# Reading Mutations on a Tail Fiber Assembly Protein

The target is a tail fiber assembly protein from Enterobacterales, possibly a single domain of it. The binder is a 93-residue minibinder, numbered from the first residue shown.

Target sequence: MKYCALNNGFYRDTTPDDKIPGNVVHISDDEGKRILDSQINGRIQPGDDGFPVLVPYPELTKDERQERAEQKRRSLKSVADTEIEWRQYAVERGKATEEEAAALIAWQDYRLDLMRVDTSKPVWPTPPGEQAS

Starting binder sequence: SEEEEIEKIIEEFLNSEMPNAMAQAVQEIFSITKDPKIIAKGFKEIYEFLSIKRLRENFIQIAMNYLEFGLDEDDEGIKAEIKEFLAELLKEQ

A model of the two together, with the target as the first chain:
Amino acid sequence: MKYCALNNGFYRDTTPDDKIPGNVVHISDDEGKRILDSQINGRIQPGDDGFPVLVPYPELTKDERQERAEQKRRSLKSVADTEIEWRQYAVERGKATEEEAAALIAWQDYRLDLMRVDTSKPVWPTPPGEQAS
Amino acid sequence: SEEEEIEKIIEEFLNSEMPNAMAQAVQEIFSITKDPKIIAKGFKEIYEFLSIKRLRENFIQIAMNYLEFGLDEDDEGIKAEIKEFLAELLKEQ
């Protein structure tokens, strides 16, 4: 198998070199498979000699962690908005069951708690109805 | 269904603060399905939750490497569809 350090890319030996954006090094299929199968344990990057190496994943920075928490809050809010919208319409039309009206209140309370989460130190509320964690 | 399993993988990705969460999500998607539409949908969802350019680029690189060797050689049409999709994601940056 071939490895191109320019784009951190792995290629089969049958791939023409003119379709690869840079110089290649040759590695055994066993070594290439070992590296690719180890991506859970480490990030692949070019070494100084142009061969692939595994390095530890960098820890997320504080700003990166907060960005992920803000994305999680947006995703959870989108779910809550959906659950609220149709139940609120059913209540407004006088067609909601008792269960639907109670669930509406629970989803509204949950959404309120979501908007109060400090994304620099998140503590996530539990969604209504014992939905899987 | 494969789509329900993908949604669980996405949920685990969102809840994880582990640095390897992207690699884990990619590997799990390839373990569940060979359907390029389901794979592309899962990859698009992960990509859209990443707003940092470095993380988006790392995700696409991990996906490309698993795609090349995570599917059989007989799946070249499937590989081409997913590669085209990942290339379009890079153009949107």
């Amino acid at each position: 198998m071939k490895y191109c350090a320019l784009n951190n890319g792995f290629y089969r030996d049958t791939t023409p070199d003119d379709k690869i954006p840079g110089n290649v090094v040759h590695i055994s299929d066993d070594e290439g498979k070992r590296i690719l199968d180890s991506q859970i344990n480490g990030r692949i990057q070019p070494g100084d000699d142009g061969f692939p190496v595994l390095v530890p994943y960098p820890e997320l920075t504080k700003d990166e962690r907060q960005e992920r928490a803000e994305q999680k809050r947006r995703s959870l809010k989108s779910v809550a908005d959906t659950e609220i919208e149709w139940r609120q319409y059913a209540v407004e039309r006088g067609k909601a069951t008792e269960e639907e009206a109670a669930a509406l209140i629970a989803w509204q309370d949950y959404r309120l708690d979501l908007m109060r989460v400090d994304t620099s130190k998140p503590v996530w509320p539990t969604p209504p109805g014992e939905q899987a964690s | 269904s494969e789509e329900e399993e993908i949604e669980k993988i996405i949920e685990e990705f969102l809840n994880s603060e582990m640095p390897n969460a992207m690699a884990q999500a990619v590997q799990e998607i390839f373990s569940i399905t060979k359907d390029p539409k389901i794979i592309a949908k899962g990859f698009k969802e992960i990509y859209e939750f990443l707003s940092i350019k470095r993380l988006r680029e790392n995700f696409i690189q991990i996906a490309m490497n698993y795609l090349e060797f995570g599917l059989d050689e007989d799946d070249e049409g499937i590989k081409a569809e997913i590669k085209e999709f990942l290339a379009e994601l890079l153009k949107e940056q």

Every structure and every outcome below is computed, not measured, so whether any of these designs really binds is unknown.

The site combines several surfaces of the target. Two helical stretches, L36 to I40 and E64 to V79, supply both greasy and charged side chains. Strand residues M1, N8, F10 and Y11 add a mostly nonpolar patch, with R12 beside it, and the loop residue Y57 offers an aromatic surface. In the starting model, the binder's helix 1 and the loop after it meet the target's R68, K72 and Y57, while its helix 4 lies along the strand patch and L36.

Each mutant below is built on the best design so far and compared with it.

## N15L/L55E/F69I

This mutant changes helix 1 at N15L and helix 4 at L55E and F69I. Against the starting design, it wins on predicted affinity, by a plain margin.

Binder N15 hydrogen-bonds to the target's K72; L15 gives that up for a faint contact with L76. L55 has no steady partner, but E55 forms a salt bridge with the target's R68, as opposite charges can. At 69, phenylalanine rests on the target's M1, F10, R12 and L36. The smaller isoleucine keeps M1 and F10, adds Y11, and has a backbone hydrogen bond to R12. The new salt bridge may help, but three changes arrive together and none can be credited alone. All three are carried forward.

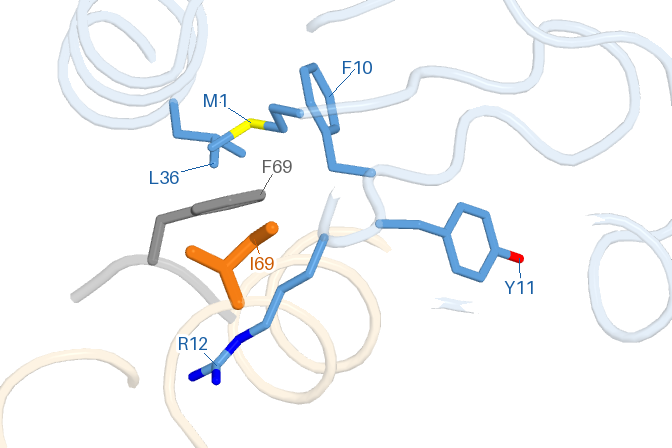
Close-up of F69I, with the old side chain in gray, the new one in orange, and the target's M1, F10, Y11, R12 and L36 in blue. Each close-up shows one of several predicted models, with close polar atoms joined by dashes; some don't hold up in repeat predictions, and the text doesn't count them.

## N20G/G42A

The next mutant pairs N20G, in the loop after helix 1, with G42A in helix 3. Checked in silico, it looks like a large binder upgrade.

Binder N20 sits against the target's I40 and Y57. G20 has no side chain to place there and only grazes Q39, I40 and Y57. Position 42 has no steady target contact before or after. Elsewhere, binder Q24 now rests on I40, Q27 on D37, and the side chain of Y66 hydrogen-bonds to the backbone of D37. Perhaps less bulk at 20 lets the neighboring surfaces settle closer, though the pair doesn't show which change matters. Both become part of the best design so far.

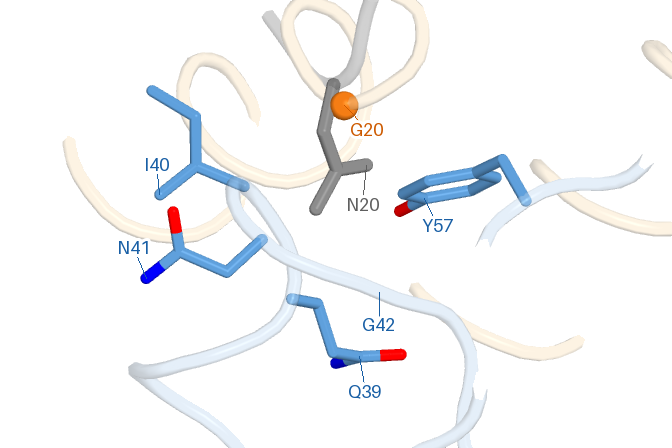
Close-up of N20G beside the target's Q39, I40, N41, G42 and Y57.

## R54D

This single change reverses a charge at the start of helix 4. Owing to R54D, the complex is predicted to strengthen, plainly though not dramatically.

Binder R54 forms a salt bridge with the target's E64, but the target's R43 is also in the area. D54 gives up E64 and pairs with R43 instead. One salt bridge replaces another, so counting bridges doesn't explain the gain. A likely inference is that a negative side chain suits this spot better because it no longer sets two arginines near each other. D54 is kept.

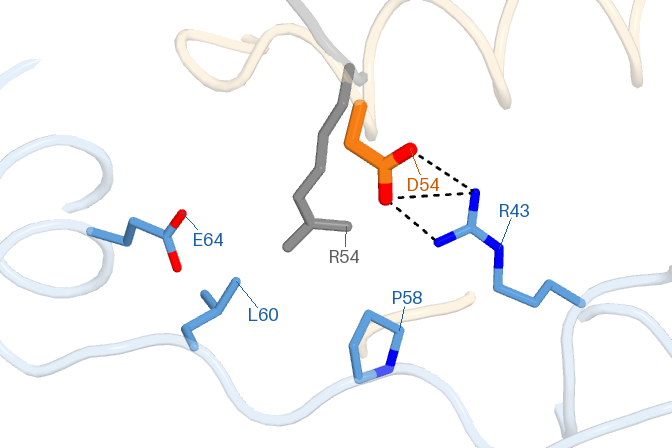
Close-up of R54D with the target's R43, P58, L60 and E64.

## F49V/L71M/D72E

Here F49V in helix 3 joins L71M at the end of helix 4 and D72E in the following loop. The binder is altered at three places, and its predicted grip on the target is loosened.

Binder F49 lies against the target's Q71 and K72; the smaller V49 keeps only Q71. M71 retains the backbone hydrogen bond to R12 that L71 makes, and E72 touches R12 as lightly as D72 does. Farther off, binder Y66 loses its hydrogen bonds to the target's D37. The reduced surface at 49 is a reasonable suspect, but the changes aren't separated. The best design so far stays as it was.

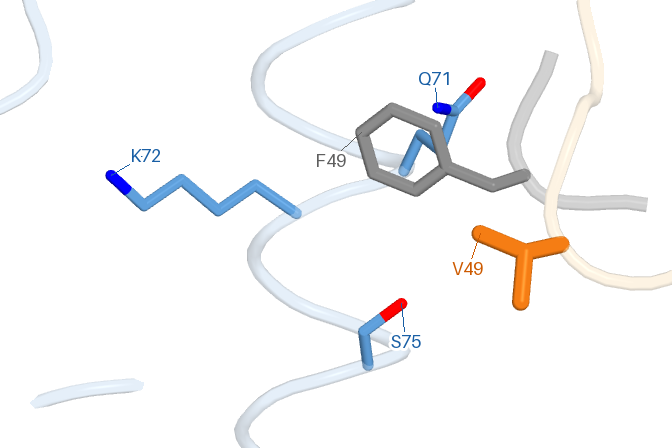
Close-up of F49V with the target's Q71, K72 and S75.

## I69F

This mutant restores the starting phenylalanine at 69, now with the other accepted changes around it. Against the best design so far, the I69F variant loses on predicted affinity, and by a lot.

Binder I69 sits on the target's M1, F10, Y11 and R12. F69 touches all four and reaches L36 as well, so its own contacts look richer. However, Y66 loses its hydrogen bonds to D37. The bulkier ring may disturb its neighbors even as it covers more surface. Because this is a single change, it does isolate a predicted preference for isoleucine over phenylalanine in this setting. I69 remains.

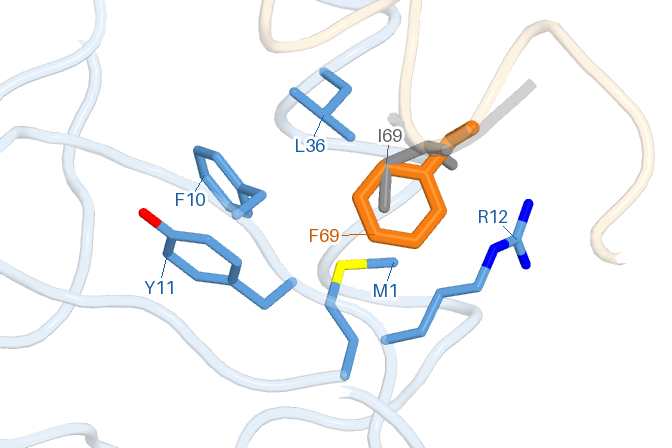
Close-up of I69F with the target's M1, F10, Y11, R12 and L36.

## G20S

Position 20 is tested alone, with serine replacing glycine in the loop. Checked in silico, G20S looks like a large binder downgrade.

Binder G20 only brushes the target's Q39, I40 and Y57, whereas S20 rests more firmly on I40 and Y57. Binder E73 also gains a salt bridge with R12. Against that, Y66 loses its hydrogen bond to the backbone of D37, and I69 no longer lies against R12. Even a small side chain seems unwelcome here, which suggests that the loop needs glycine's compactness or flexibility. G20 stays.

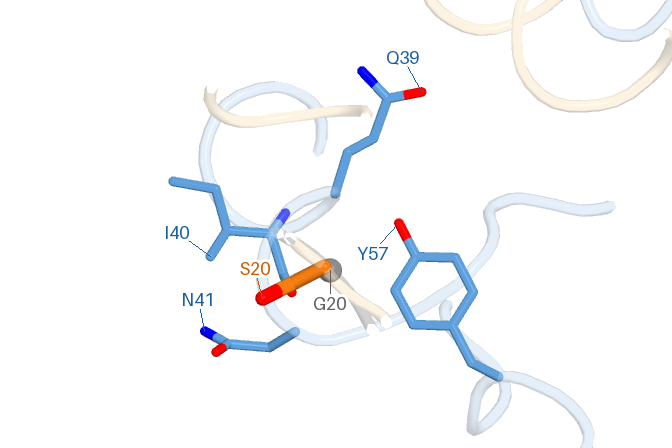
Close-up of G20S with the target's Q39, I40, N41 and Y57.

## L14P

This change puts proline into helix 1. Owing to L14P, the complex is predicted to weaken, by a plain margin.

The backbone of binder L14 hydrogen-bonds to the target's K72. P14 loses that bond and leans on S75 instead. I52 gains contact with R68, while Y66 loses its bond to the backbone of D37. Proline's rigid ring generally fits poorly within a helix, so a local disturbance is a fair inference. L14 stays.

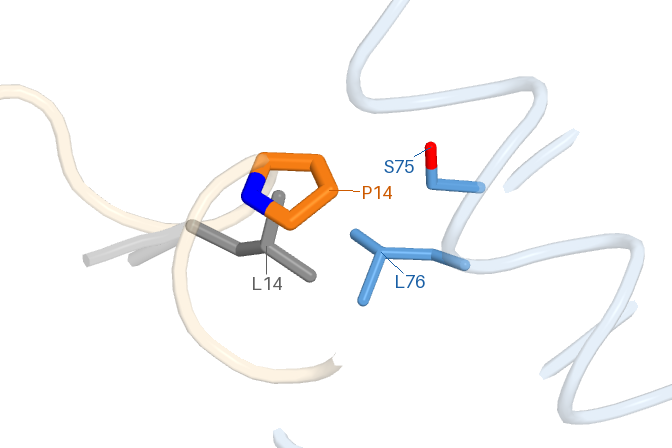
Close-up of L14P with the target's S75 and L76.

## F49L/I69K

Two contact positions change together: F49L in helix 3 and I69K in helix 4. The binder's predicted grip on the target is thereby greatly loosened.

Before the change, F49 covers the target's Q71 and K72, and I69 covers M1, F10, Y11 and R12. The model for the mutant isn't reliable enough to assign new contacts to either residue. Lysine brings a positive charge to a largely nonpolar patch that also has R12 at its edge, a plausible source of trouble. How much F49L contributes remains unknown. Neither change is kept.

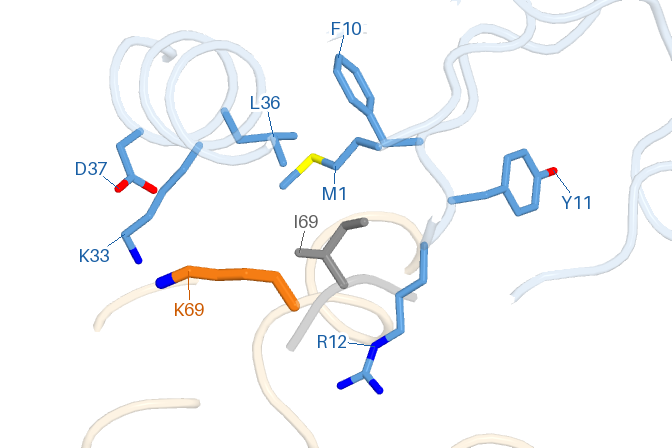
Close-up of I69K laid onto the earlier design's pose, with the target's M1, F10, Y11, R12, K33, L36 and D37.

## A23S/Y66D

This mutant combines A23S in helix 2 with Y66D in helix 4. Against the best design so far, it loses heavily on predicted affinity.

Binder Y66 lies on the target's L36 and hydrogen-bonds to D37 and to the backbone of L36 and D37. D66 keeps only a faint touch on Q39. Meanwhile, A23's contact with Q39 thins to light touches on L36 and Q39 as S23. Aspartate loses the tyrosine's aromatic surface and places a negative charge near D37, so it is the likelier cause, although A23S isn't tested alone. Y66 and A23 stay.

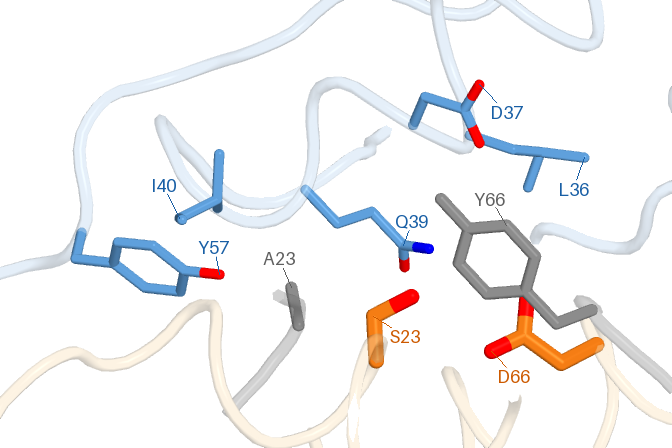
Close-up of Y66D and A23S with the target's L36, D37, Q39, I40 and Y57.

## Q61Y/I62S

Neighboring helix 4 residues change here, Q61Y and I62S. Checked in silico, the pair looks like a large binder downgrade.

The side chain of binder Q61 hydrogen-bonds to the backbone of the target's N8 and rests on that residue. Y61 makes only light contact with N7 and N8. Position 62 grazes Q39 both before and after. Tyrosine is bulkier than glutamine, and the lost polar contact at N8 may explain part of the drop, but the changes come as a pair. Both are dropped.

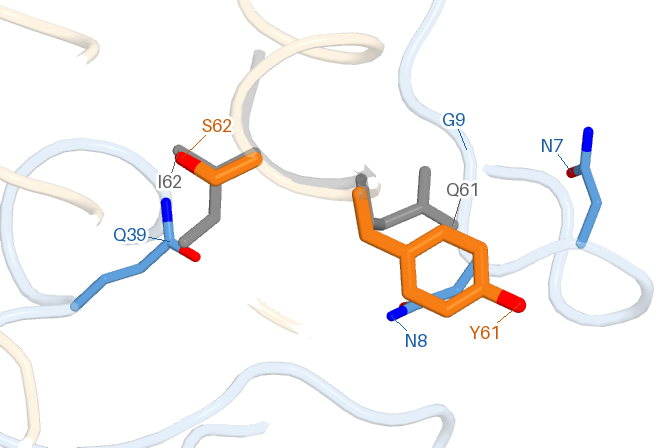
Close-up of Q61Y and I62S with the target's N7, N8, G9 and Q39.

## F49N

Position 49 is now changed by itself. With F49N, the complex is predicted to stay about as strong as before.

Binder F49 offers a broad aromatic face to the target's Q71 and K72. N49 gives up that contact and hydrogen-bonds to S75. A polar bond may compensate for the lost surface, which makes phenylalanine look useful but not essential. With no gain predicted, F49 stays in the best design so far.

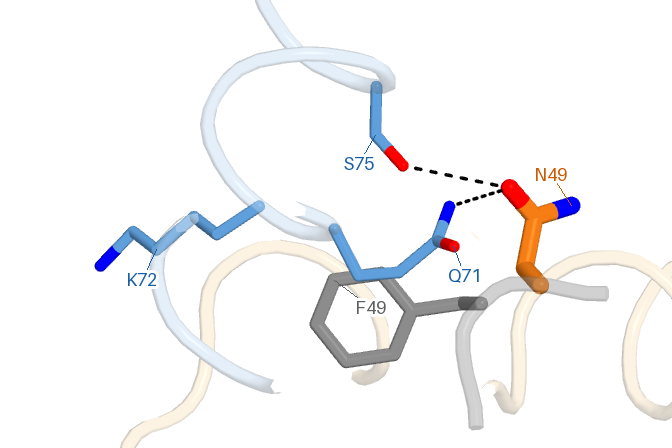
Close-up of F49N with the target's Q71, K72 and S75.

## Q61G/N65L/E73Q

Three changes come together: Q61G and N65L in helix 4, and E73Q in the loop after it. The binder's grip on the target is predicted to be greatly loosened.

Binder Q61 and N65 both use their side chains to hydrogen-bond to target backbone, Q61 at N8 and N65 at N8 and F10. E73 lightly touches R12 and T14. The mutant's model is too uncertain to say what replaces these contacts. Still, neither glycine nor leucine has a side chain that can hydrogen-bond, so losing this polar pairing is a sensible inference. No single change can be blamed, and none is kept.

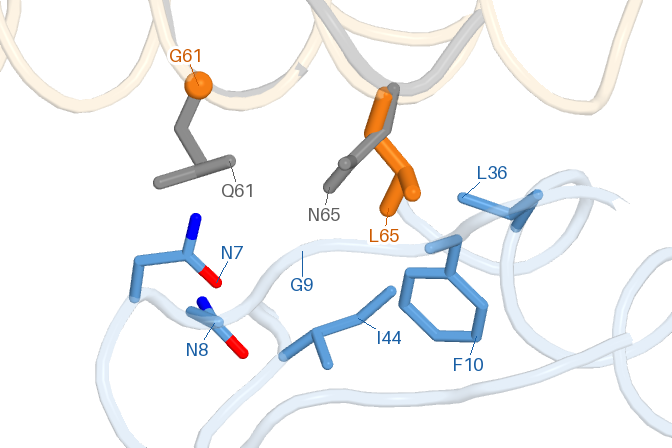
Close-up of N65L and Q61G laid onto the earlier design's pose, with the target's N7, N8, G9, F10, L36 and I44.

## L15N/M22P

This mutant returns asparagine to position 15 in helix 1 and adds M22P in helix 2. Against the best design so far, it ties on predicted affinity.

The backbone of binder L15 hydrogen-bonds to the target's K72, while N15 touches K72 only lightly. Position 22 has no steady target contact either way. Binder E17 also loses its salt bridge with K72, and Y66 its bond to the backbone of D37. These losses don't explain a tie. L15 and M22 remain.

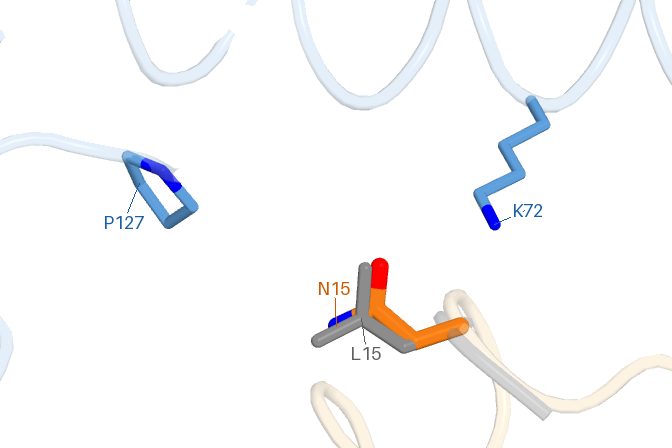
Close-up of L15N with the target's K72 and P127.

## P19V

In the loop after helix 1, valine replaces proline. Checked in silico, P19V looks like a wash.

Both binder residues rest on the target's Y57, and both are compact and nonpolar, which may be why the swap matters little. Y66 again loses its bond to the backbone of D37, and I69 its contact with R12, yet no clear drop is predicted. P19 is retained.

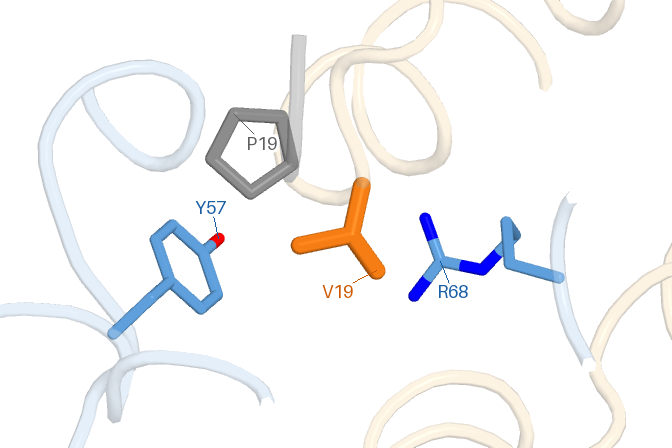
Close-up of P19V with the target's Y57 and R68.

## Q27K/S51V

Q27K in helix 2 is joined by S51V in the loop before helix 4. Owing to the pair, the complex is predicted to strengthen, by a plain margin.

Binder Q27 only skims the target's D37; K27 settles against it and forms a salt bridge. S51 sits on E67, while V51 covers both E67 and Q71. L14 and F49 also gain contact with S75, though Y66 loses its bond to the backbone of D37. Opposite charges at 27 and D37 offer a simple reason, but S51V may contribute too. Both changes are carried forward.

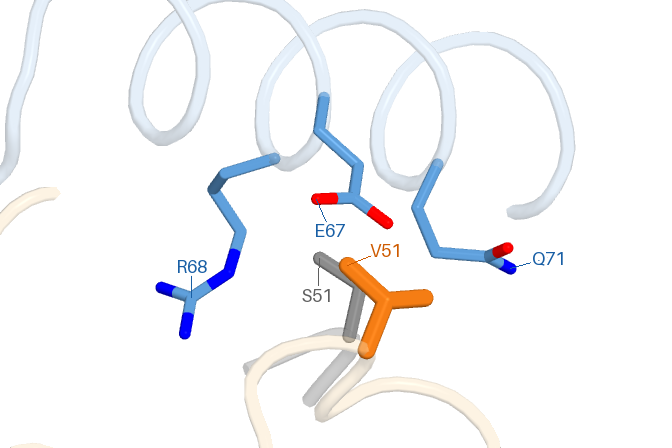
Close-up of S51V with the target's E67, R68 and Q71.

## L50M/V51A/Q61F

The last mutant changes L50M and V51A in the loop before helix 4, and Q61F within that helix. The binder's predicted grip on the target is greatly loosened.

Binder L50 has no steady partner, and M50 only grazes Q71. V51 covers the target's E67 and Q71; the smaller A51 instead has a backbone hydrogen bond to Q71. Q61 rests on N8, but F61 just reaches N7. Trading a polar side chain for an aromatic one at 61 may be costly, though the three changes aren't separated. None is kept.

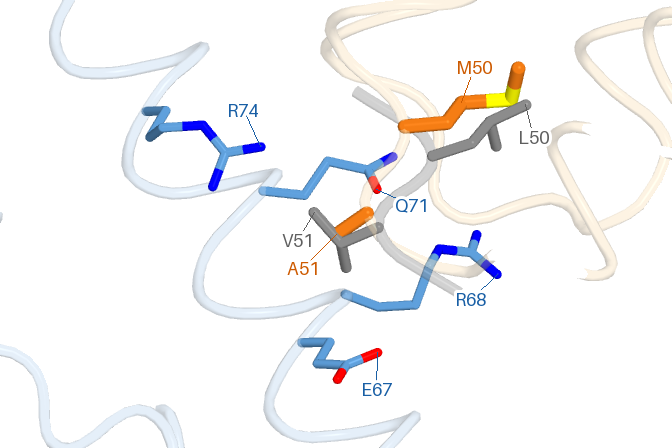
Close-up of V51A and L50M with the target's E67, R68, Q71 and R74.

## The final design

The overall best is the design reached with Q27K/S51V, predicted to bind far better than the start. It carries N15L, N20G, Q27K, G42A, S51V, R54D, L55E and F69I.

Final binder sequence: SEEEEIEKIIEEFLLSEMPGAMAQAVKEIFSITKDPKIIAKAFKEIYEFLVIKDERENFIQIAMNYLEIGLDEDDEGIKAEIKEFLAELLKEQ

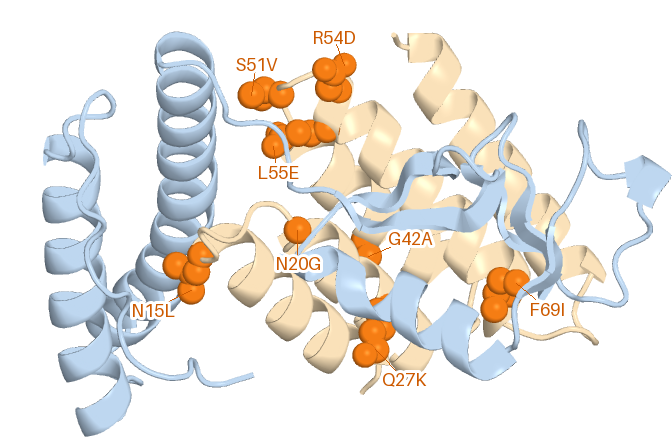
The whole final complex, with the target in pale blue, the binder in pale orange, and the side chains that differ from the start as orange spheres.

## What this target wants from a binder

The predictions favor a fitted nonpolar residue at binder position 69, against the target's M1, F10 and Y11. Isoleucine beats phenylalanine in a direct test, and lysine appears only in a much weaker pair. Nearby, Y66 supplies both aromatic surface and hydrogen bonding around L36 and D37. Its bond to the D37 backbone is no reliable guide by itself, since it also disappears in mutants that tie or win.

Polar side chains suit positions 61 and 65, which face the backbone of N8 and F10. Tyrosine, glycine and phenylalanine at 61 all occur in much weaker mutants, as does leucine at 65, but always alongside other changes.

Charge should complement the target: lysine at 27 faces D37, aspartate at 54 faces R43, and glutamate at 55 faces R68. Only the change at 54 is tested alone.

Position 20 favors glycine, with serine clearly worse, and position 14 favors leucine over proline. Position 19 accepts proline or valine, and 49 accepts phenylalanine or asparagine. Valine at 51 belongs to a winning pair, but its own value is unresolved. Above all, the predictions advise against adding bulk or contacts for their own sake: I69F and G20S both gain direct contacts, yet both are predicted to bind much more weakly.